The starting design is an 86-residue minibinder modelled against a diguanylate cyclase from Gammaproteobacteria.

Target sequence: MEQALFNRSHSSPSPKLKQKPLAADQRLLILQKLQGKLEIQALFQPLCRELDKQIDIARLVWTLDETTTLIRQGKPTPHQNSFALRFGDNSLGSLHYSTLYPLDNDEISLLHTYHRLFAGPLFNAIEYQKVKHMALKDKLSGLCNRMCFEQDIHHAIAMSEKRDVELVLFICDLDNFKQVNDNFGHLDGDKVIKDFANALKFATRTSDRCYRIGGDEFIILLQPASARSEIKVVSRINQYIQQSPILGILNIGFSYGTATFNKGDSMLSLIERADRKLYHHKRNK

Starting design: DDDDDDDDDDEEWRGALSSATLADLKALLDIYLEIASSSSLRRLFDAVLSIDDDDEEEKEEARRRYFAEIRRIARAFLRRFRRRRR

Folding the sequences together gives this model.
Amino acid sequence: MEQALFNRSHSSPSPKLKQKPLAADQRLLILQKLQGKLEIQALFQPLCRELDKQIDIARLVWTLDETTTLIRQGKPTPHQNSFALRFGDNSLGSLHYSTLYPLDNDEISLLHTYHRLFAGPLFNAIEYQKVKHMALKDKLSGLCNRMCFEQDIHHAIAMSEKRDVELVLFICDLDNFKQVNDNFGHLDGDKVIKDFANALKFATRTSDRCYRIGGDEFIILLQPASARSEIKVVSRINQYIQQSPILGILNIGFSYGTATFNKGDSMLSLIERADRKLYHHKRNK
Amino acid sequence: DDDDDDDDDDEEWRGALSSATLADLKALLDIYLEIASSSSLRRLFDAVLSIDDDDEEEKEEARRRYFAEIRRIARAFLRRFRRRRR
Repeated sequence: MEQALFNRSHSSPSPKLKQKPLAADQRLLILQKLQGKLEIQALFQPLCRELDKQIDIARLVWTLDETTTLIRQGKPTPHQNSFALRFGDNSLGSLHYSTLYPLDNDEISLLHTYHRLFAGPLFNAIEYQKVKHMALKDKLSGLCNRMCFEQDIHHAIAMSEKRDVELVLFICDLDNFKQVNDNFGHLDGDKVIKDFANALKFATRTSDRCYRIGGDEFIILLQPASARSEIKVVSRINQYIQQSPILGILNIGFSYGTATFNKGDSMLSLIERADRKLYHHKRNK
Repeated sequence: DDDDDDDDDDEEWRGALSSATLADLKALLDIYLEIASSSSLRRLFDAVLSIDDDDEEEKEEARRRYFAEIRRIARAFLRRFRRRRR
């Protein structure tokens, strides 16, 4: 991705540099590179790669509503051009270019052509992301699911490293959950899951996040956390369980392990420490 | 020191549950879930979730109200359960 891009010096420019609008076969190739990409960042990579062949972009920003996404890092320049992105009646925000040199009319026309080719795939990726966000809930518990956790934990780690905001991860599972399913059936096991999810929401703050990652396994992210945060959450969960007729009648308890984020931790190392403490907690019951 | 009969009812409720058979536990659970789906209990739970995190004292009071409602429902259920057992 570095020296290979400058090998253009040994050959004449591609016909696509001087051809406006793009030829049909070039448009098809570009659409094929964009088709099937539903992650928004994955769409901007091939767009930037194609544009780099023809214009010198110092900085590129995409704005949609109140969200700003930095596509190409760099300093702003005096040569700025903004383009509204549309697909039919749908606004897709705006692209804001800072270029090393002023864009001429042919280059502006080329950008409009690329943006029209990009608009459909971008619209699909935006709609997919909306559906994906709506589907980041576990239907049974109403908590966020594993996919949501995997996205959120990367952000939480970045916040802890960048802003020194303390993060504590809990891994929890339910004691005696298999027995409930075996003795009472899966419908009563489902009621246990729902009520334990309520215990977690009851015990935590709106700034905290709770997840069901599978079966009877749950995760809690406390951020910002303190030593008192962990103690308070555990105490509230235990109090809820003790007073819940559903969890009490079915003799449900929970086991947990915690890990405080340390600089240099990855998602995996944080989970491994918490999981090790969970295993120890279970064996000491 | 406002001790009332709440503690006595709570112990009696737990004692009755520990002596029940599996079929009786299933019946108790089904009846309790029907009663606990009341709009008042749901409103109290939602109140705990909706109170601002910065209003910690108010949030803890809402938690206490939720538990008090659970206990009220459990007492009403226990009285109904005793009458049905003859």

The binder's second helix lays L22, L25, L29, Y32 and L33 along a largely hydrophobic stretch of the target that includes F184, P245, I246, I249 and L250. From the third and fourth helices, binder residues F45, V48, Y66 and F67 gather around the target's F202. Binder D53 meets a target loop at R205 and T206, while binder E56 and E60 form salt bridges with target K232 and R236.

Every structure and outcome here reflects a model's prediction of the interface, and none was measured in a laboratory. Each trial is compared with the working design, the best so far.

## Trial 1

Problem: What happens when the binder takes L17P in helix 1 and E56L in helix 4?

Solution: Computed binding goes down. L17 rests on the target's I249 and E56 pairs with its K232, but neither replacement holds a steady contact. Proline tends to disrupt helices and leucine cannot form a salt bridge, so either could be responsible. The starting design stays.

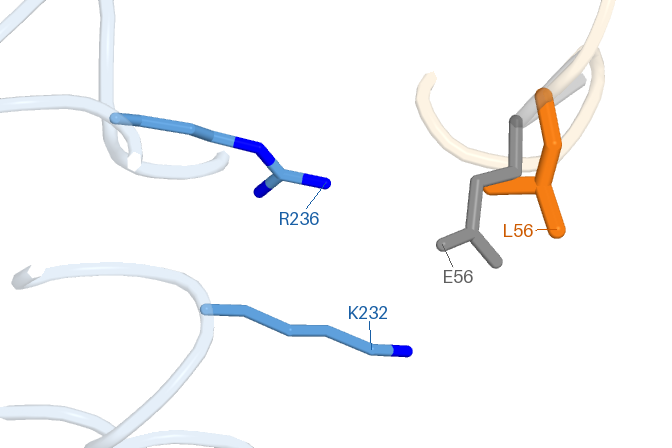
E56L near target K232 and R236, with the old side chain gray, the new one orange and target residues blue. Here and below, any dashes link polar atoms that lie close in one sampled model; the text goes by what most predictions agree on, which may be fewer bonds.

## Trial 2

Problem: How do L22Q and Y32L, both in helix 2, affect the interface?

Solution: The modelled interface deteriorates. L22 lies against target N183 and F184, whereas glutamine only grazes F184, and binder L25 loses that ring too. L32 keeps the tyrosine's contact with target P245 and adds I249. Poorer coverage of F184 is a plausible cause, though the mutations are not separated. Both are dropped.

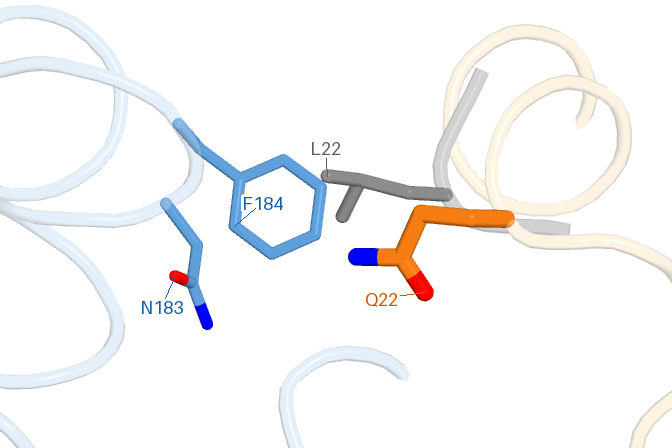
L22Q beside target N183 and F184.

## Trial 3

Problem: Where does the design rank with R14K in helix 1 and F45M in helix 3?

Solution: It ranks far lower and is discarded. Arginine and lysine at 14 both just brush target Q242. F45 touches target N198 and F202, while methionine keeps only F202. A flat, rigid ring may fill this site better than a flexible chain, but the small contact change does not fully explain so large a fall, and R14K may contribute.

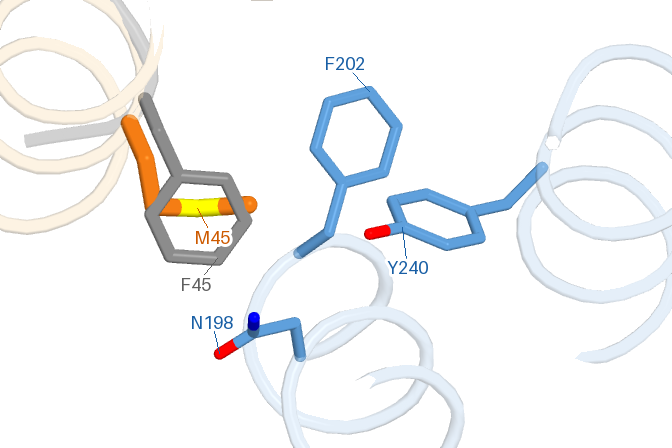
F45M with target N198, F202 and Y240.

## Trial 4

Problem: What follows from combining L29F in helix 2 with F67R in helix 4?

Solution: Computed binding drops sharply, and the variant cannot be placed reliably on the target. In the working design, which stays, L29 nestles against target I246 and L250, and F67 against F202, Q239, Y240 and Q243. A ring could crowd the first site, and a charge could be unwelcome among the aromatics of the second.

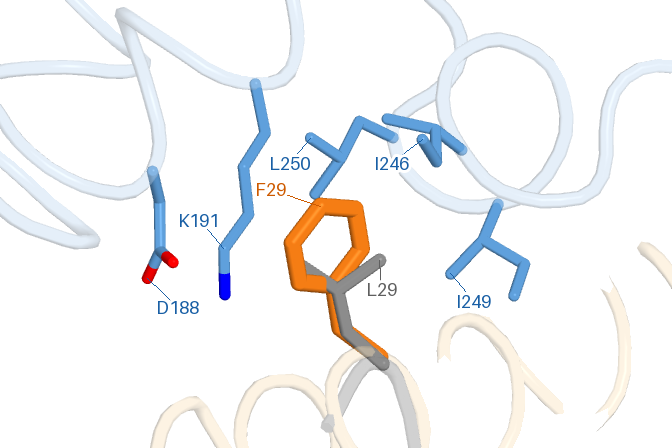
L29F among target D188, K191, I246, I249 and L250.

## Trial 5

Problem: F45Y adds a hydroxyl to the ring in helix 3. What is the effect?

Solution: The ranking is essentially unchanged. Tyrosine preserves the packing on target N198 and F202 and hydrogen-bonds to the N198 backbone, while binder L25 loses target I249. Either ring seems to serve, with no net reward for the new bond. F45 is retained.

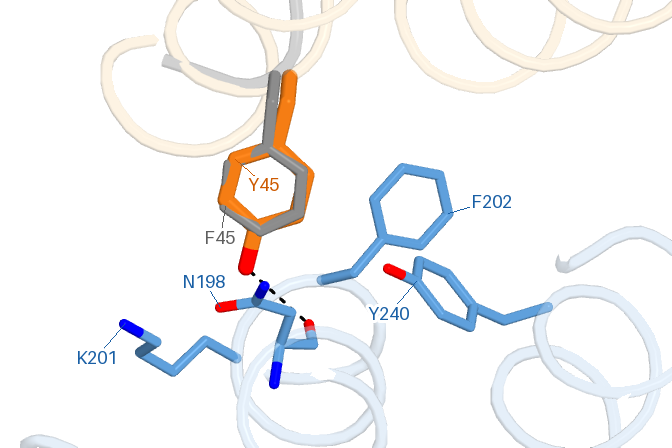
F45Y with target N198, K201, F202 and Y240.

## Trial 6

Problem: How does the design fare with F45D in helix 3 and D53E in the following loop?

Solution: It ranks much lower, with no trustworthy placement on the target. Aspartate puts a short, charged group where a ring covered target N198 and F202, which is likely to be costly. Glutamate lengthens the side chain that meets target R205 and T206. This trial cannot apportion the loss, and neither mutation is kept.

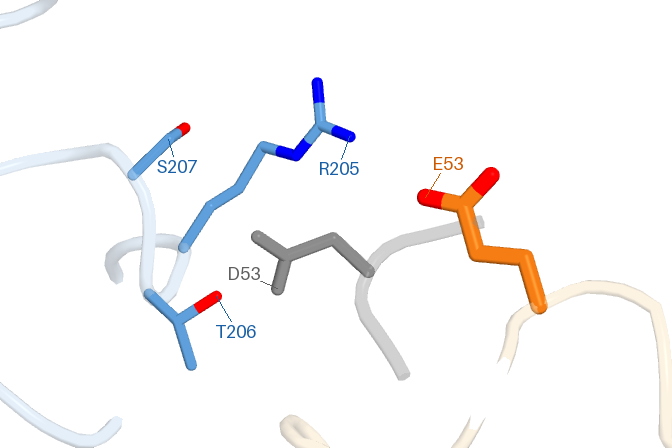
D53E near target R205, T206 and S207, with the variant laid onto the earlier design's pose.

## Trial 7

Problem: What does A74R do in helix 4?

Solution: Computed binding goes up. Alanine has no consistent contact with the target, but arginine reaches P245. Its long hydrocarbon stem can lie against the proline ring while its charged tip stays in water, which probably explains the gain. A74R joins the working design.

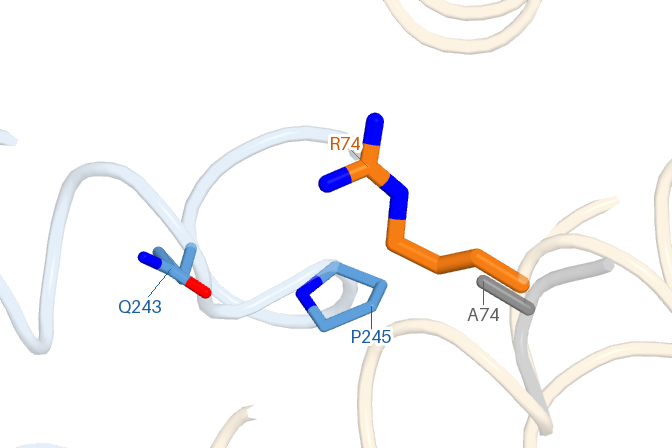
A74R beside target Q243 and P245.

## Trial 8

Problem: What happens when F67R is made alone?

Solution: The design ranks lower, so F67 stays. Arginine hydrogen-bonds to target Q239 and touches Q243, but gives up F202 and Y240. Binder L28 also picks up target I249 as L29 lets it go. A polar bond apparently cannot replace hydrophobic contact here. The milder loss suggests that L29F added to the damage in trial 4, although R74 is now present too.

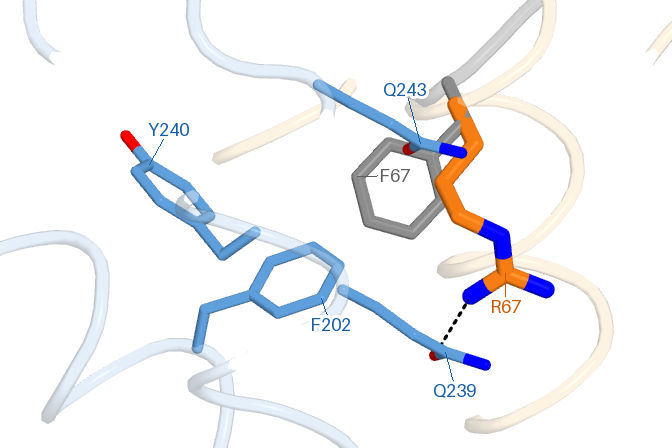
F67R among target F202, Q239, Y240 and Q243.

## Trial 9

Problem: How does the interface respond to V48F in helix 3 and R74M in helix 4?

Solution: The modelled interface deteriorates badly, and both are set aside. Position 48 still touches target F202, and 74 still touches P245. The changes lie in helix 2, where binder L22 loses target N183 and L29 loses I249 and L250, while L28 gains I249 and Y32 gains K191. The bulkier ring may shift the binder's seating, or arginine may offer something methionine lacks.

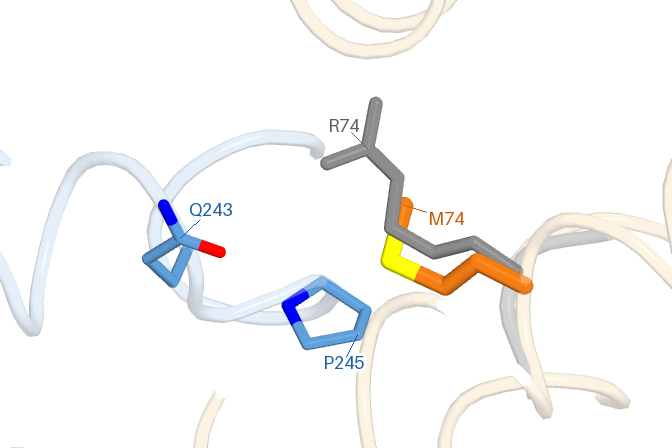
R74M beside target Q243 and P245.

## Trial 10

Problem: What comes of Y32V in helix 2 together with D53Q in the loop?

Solution: Computed binding holds roughly level. Valine keeps target P245 and trades I246 for I249. Glutamine stays against target R205 and the T206 backbone, exchanging a hydrogen bond to the T206 side chain for bonds to S207. Binder K26 also bonds to the backbone of target N183. Unless opposing effects cancel, neither the ring at 32 nor the charge at 53 is essential. The working design stands.

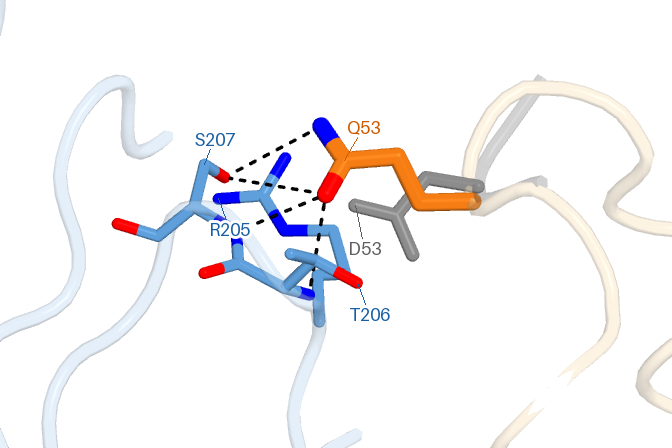
D53Q against target R205, T206 and S207.

## Trial 11

Problem: Does K59R, in helix 4, change the ranking?

Solution: It stays about the same, and K59 remains. Lysine scarcely reaches target T204, whereas arginine hydrogen-bonds to its backbone. Meanwhile, binder L29 slips off target I249. A bond at the rim competes with water and may be worth little.

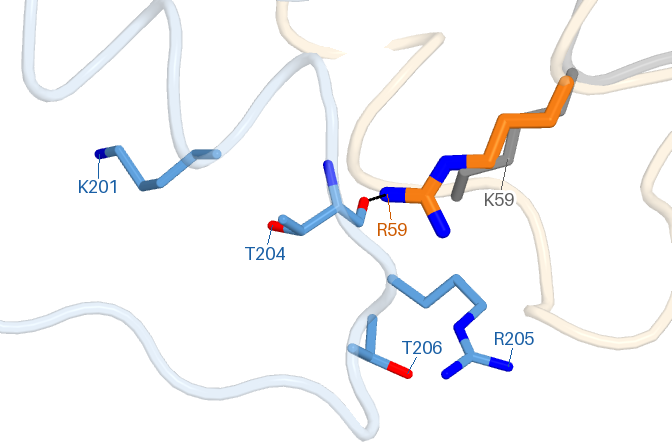
K59R near target K201, T204, R205 and T206.

## Trial 12

Problem: What is the result of D53E by itself?

Solution: The modelled interface is about as good as before, and D53 is kept. Glutamate still touches target R205 and hydrogen-bonds to T206, though no longer to its backbone. Binder D10 and K26 gain bonds to target Q243 and the N183 backbone respectively, while L29 loses I249. This tolerance points to F45D as the likelier cause of the fall in trial 6.

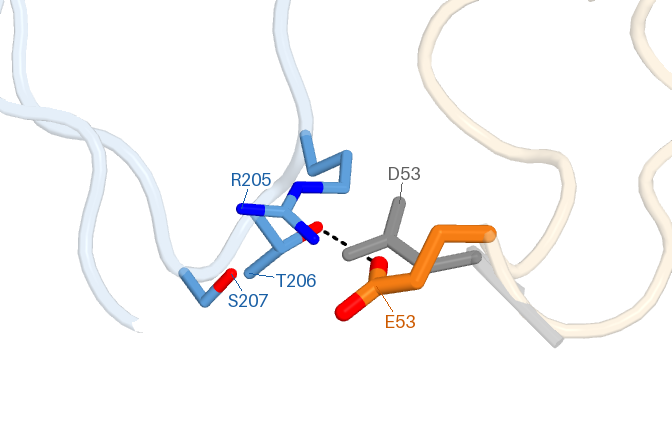
D53E against target R205, T206 and S207.

## Trial 13

Problem: How do W13F in helix 1 and F67L in helix 4 fare together?

Solution: The modelled interface improves. F13 keeps the tryptophan's contacts with target P245 and I249 and adds G248. L67 gives up target Q239 and Y240 but holds Q243 and, unlike arginine, F202. Binder R63 and R74 gain hydrogen bonds to the target backbone at T204 and Q243, and F77 reaches P245, although V48 eases off F202. Smaller hydrophobic side chains may let the helices settle closer. Both are carried forward, with their separate contributions unknown.

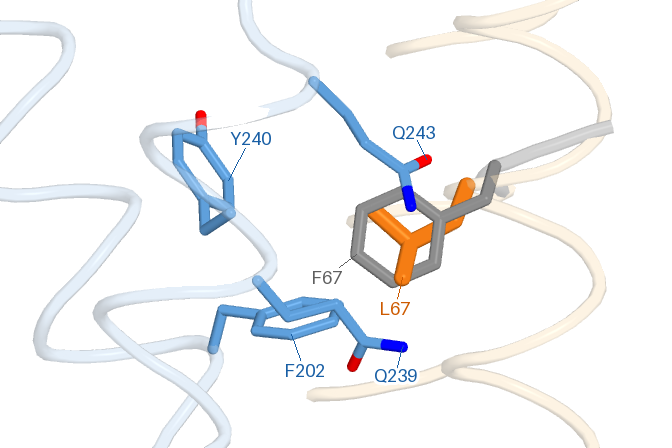
F67L among target F202, Q239, Y240 and Q243.

## Trial 14

Problem: What do V48N in helix 3 and I70E in helix 4 do to computed binding?

Solution: It goes down steeply, and both are dropped. Position 48 hardly touches target F202 as either valine or asparagine. I70 covers target Q243 and P245, but glutamate keeps only Q243. Replacing a hydrophobic partner for the proline with a charge is the more visible problem, though asparagine could also unsettle helix 3.

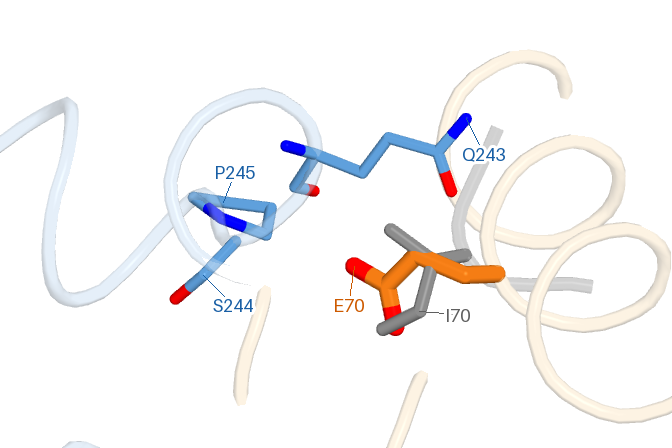
I70E beside target Q243, S244 and P245.

## Trial 15

Problem: Where does the design rank with L22K and L28M, both in helix 2?

Solution: It ranks higher, and both are adopted. Unlike the glutamine of trial 2, K22 maintains the packing on target F184, and it adds a hydrogen bond to the N183 backbone. M28 rests on target I249 as leucine did. Binder K26 leaves F184 and forms a salt bridge with target D188. Lysine's greasy stem and polar tip seem suited to this edge, but L28M may share the credit.

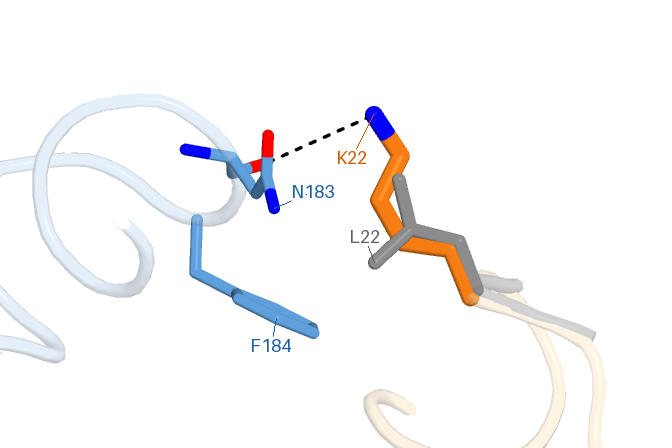
L22K beside target N183 and F184.

## The best design

The best design carries W13F, L22K, L28M, F67L and A74R. It ranks far above the start, and its interface is predicted with confidence.

Final design: DDDDDDDDDDEEFRGALSSATKADLKAMLDIYLEIASSSSLRRLFDAVLSIDDDDEEEKEEARRRYLAEIRRIRRAFLRRFRRRRR

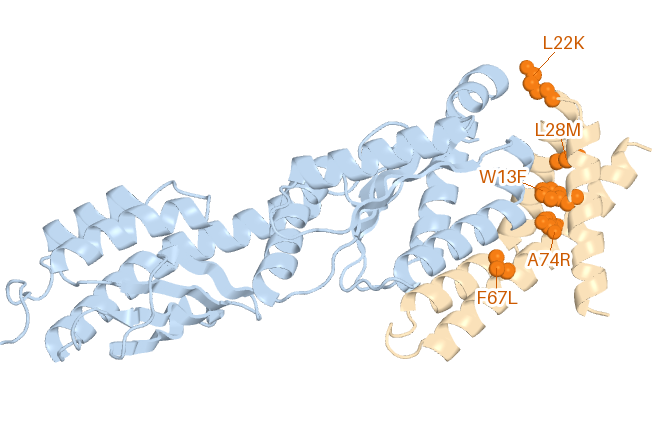
The whole final complex, with the target pale blue, the binder pale orange and side chains that differ from the start as orange spheres.

## What this target wants

The predictions favor covering two hydrophobic regions. Around target F202, they favor an aromatic ring at binder position 45 and a nonpolar side chain at 67, where leucine suffices, supported by Y66. Across target P245, I246, I249 and L250, they favor the nonpolar surface of binder F13, L17, L25, M28, L29, Y32, I70 and F77.

At the edges, long side chains that can both pack and hydrogen-bond do well: binder R74 on target P245 and Q243, and binder K22 on target F184 and N183. Salt bridges from binder K26 and E60 to target D188 and R236 accompany them. Position 53 appears to accept aspartate, glutamate or glutamine, and an extra hydrogen bond from 45 or 59 brings no clear gain.

The predictions disfavor arginine at 67. With less certainty, because these mutations came in pairs, they also argue against a charge at 45 or 70, a bulky ring at 29 or 48, proline at 17, and giving up the salt bridge at 56.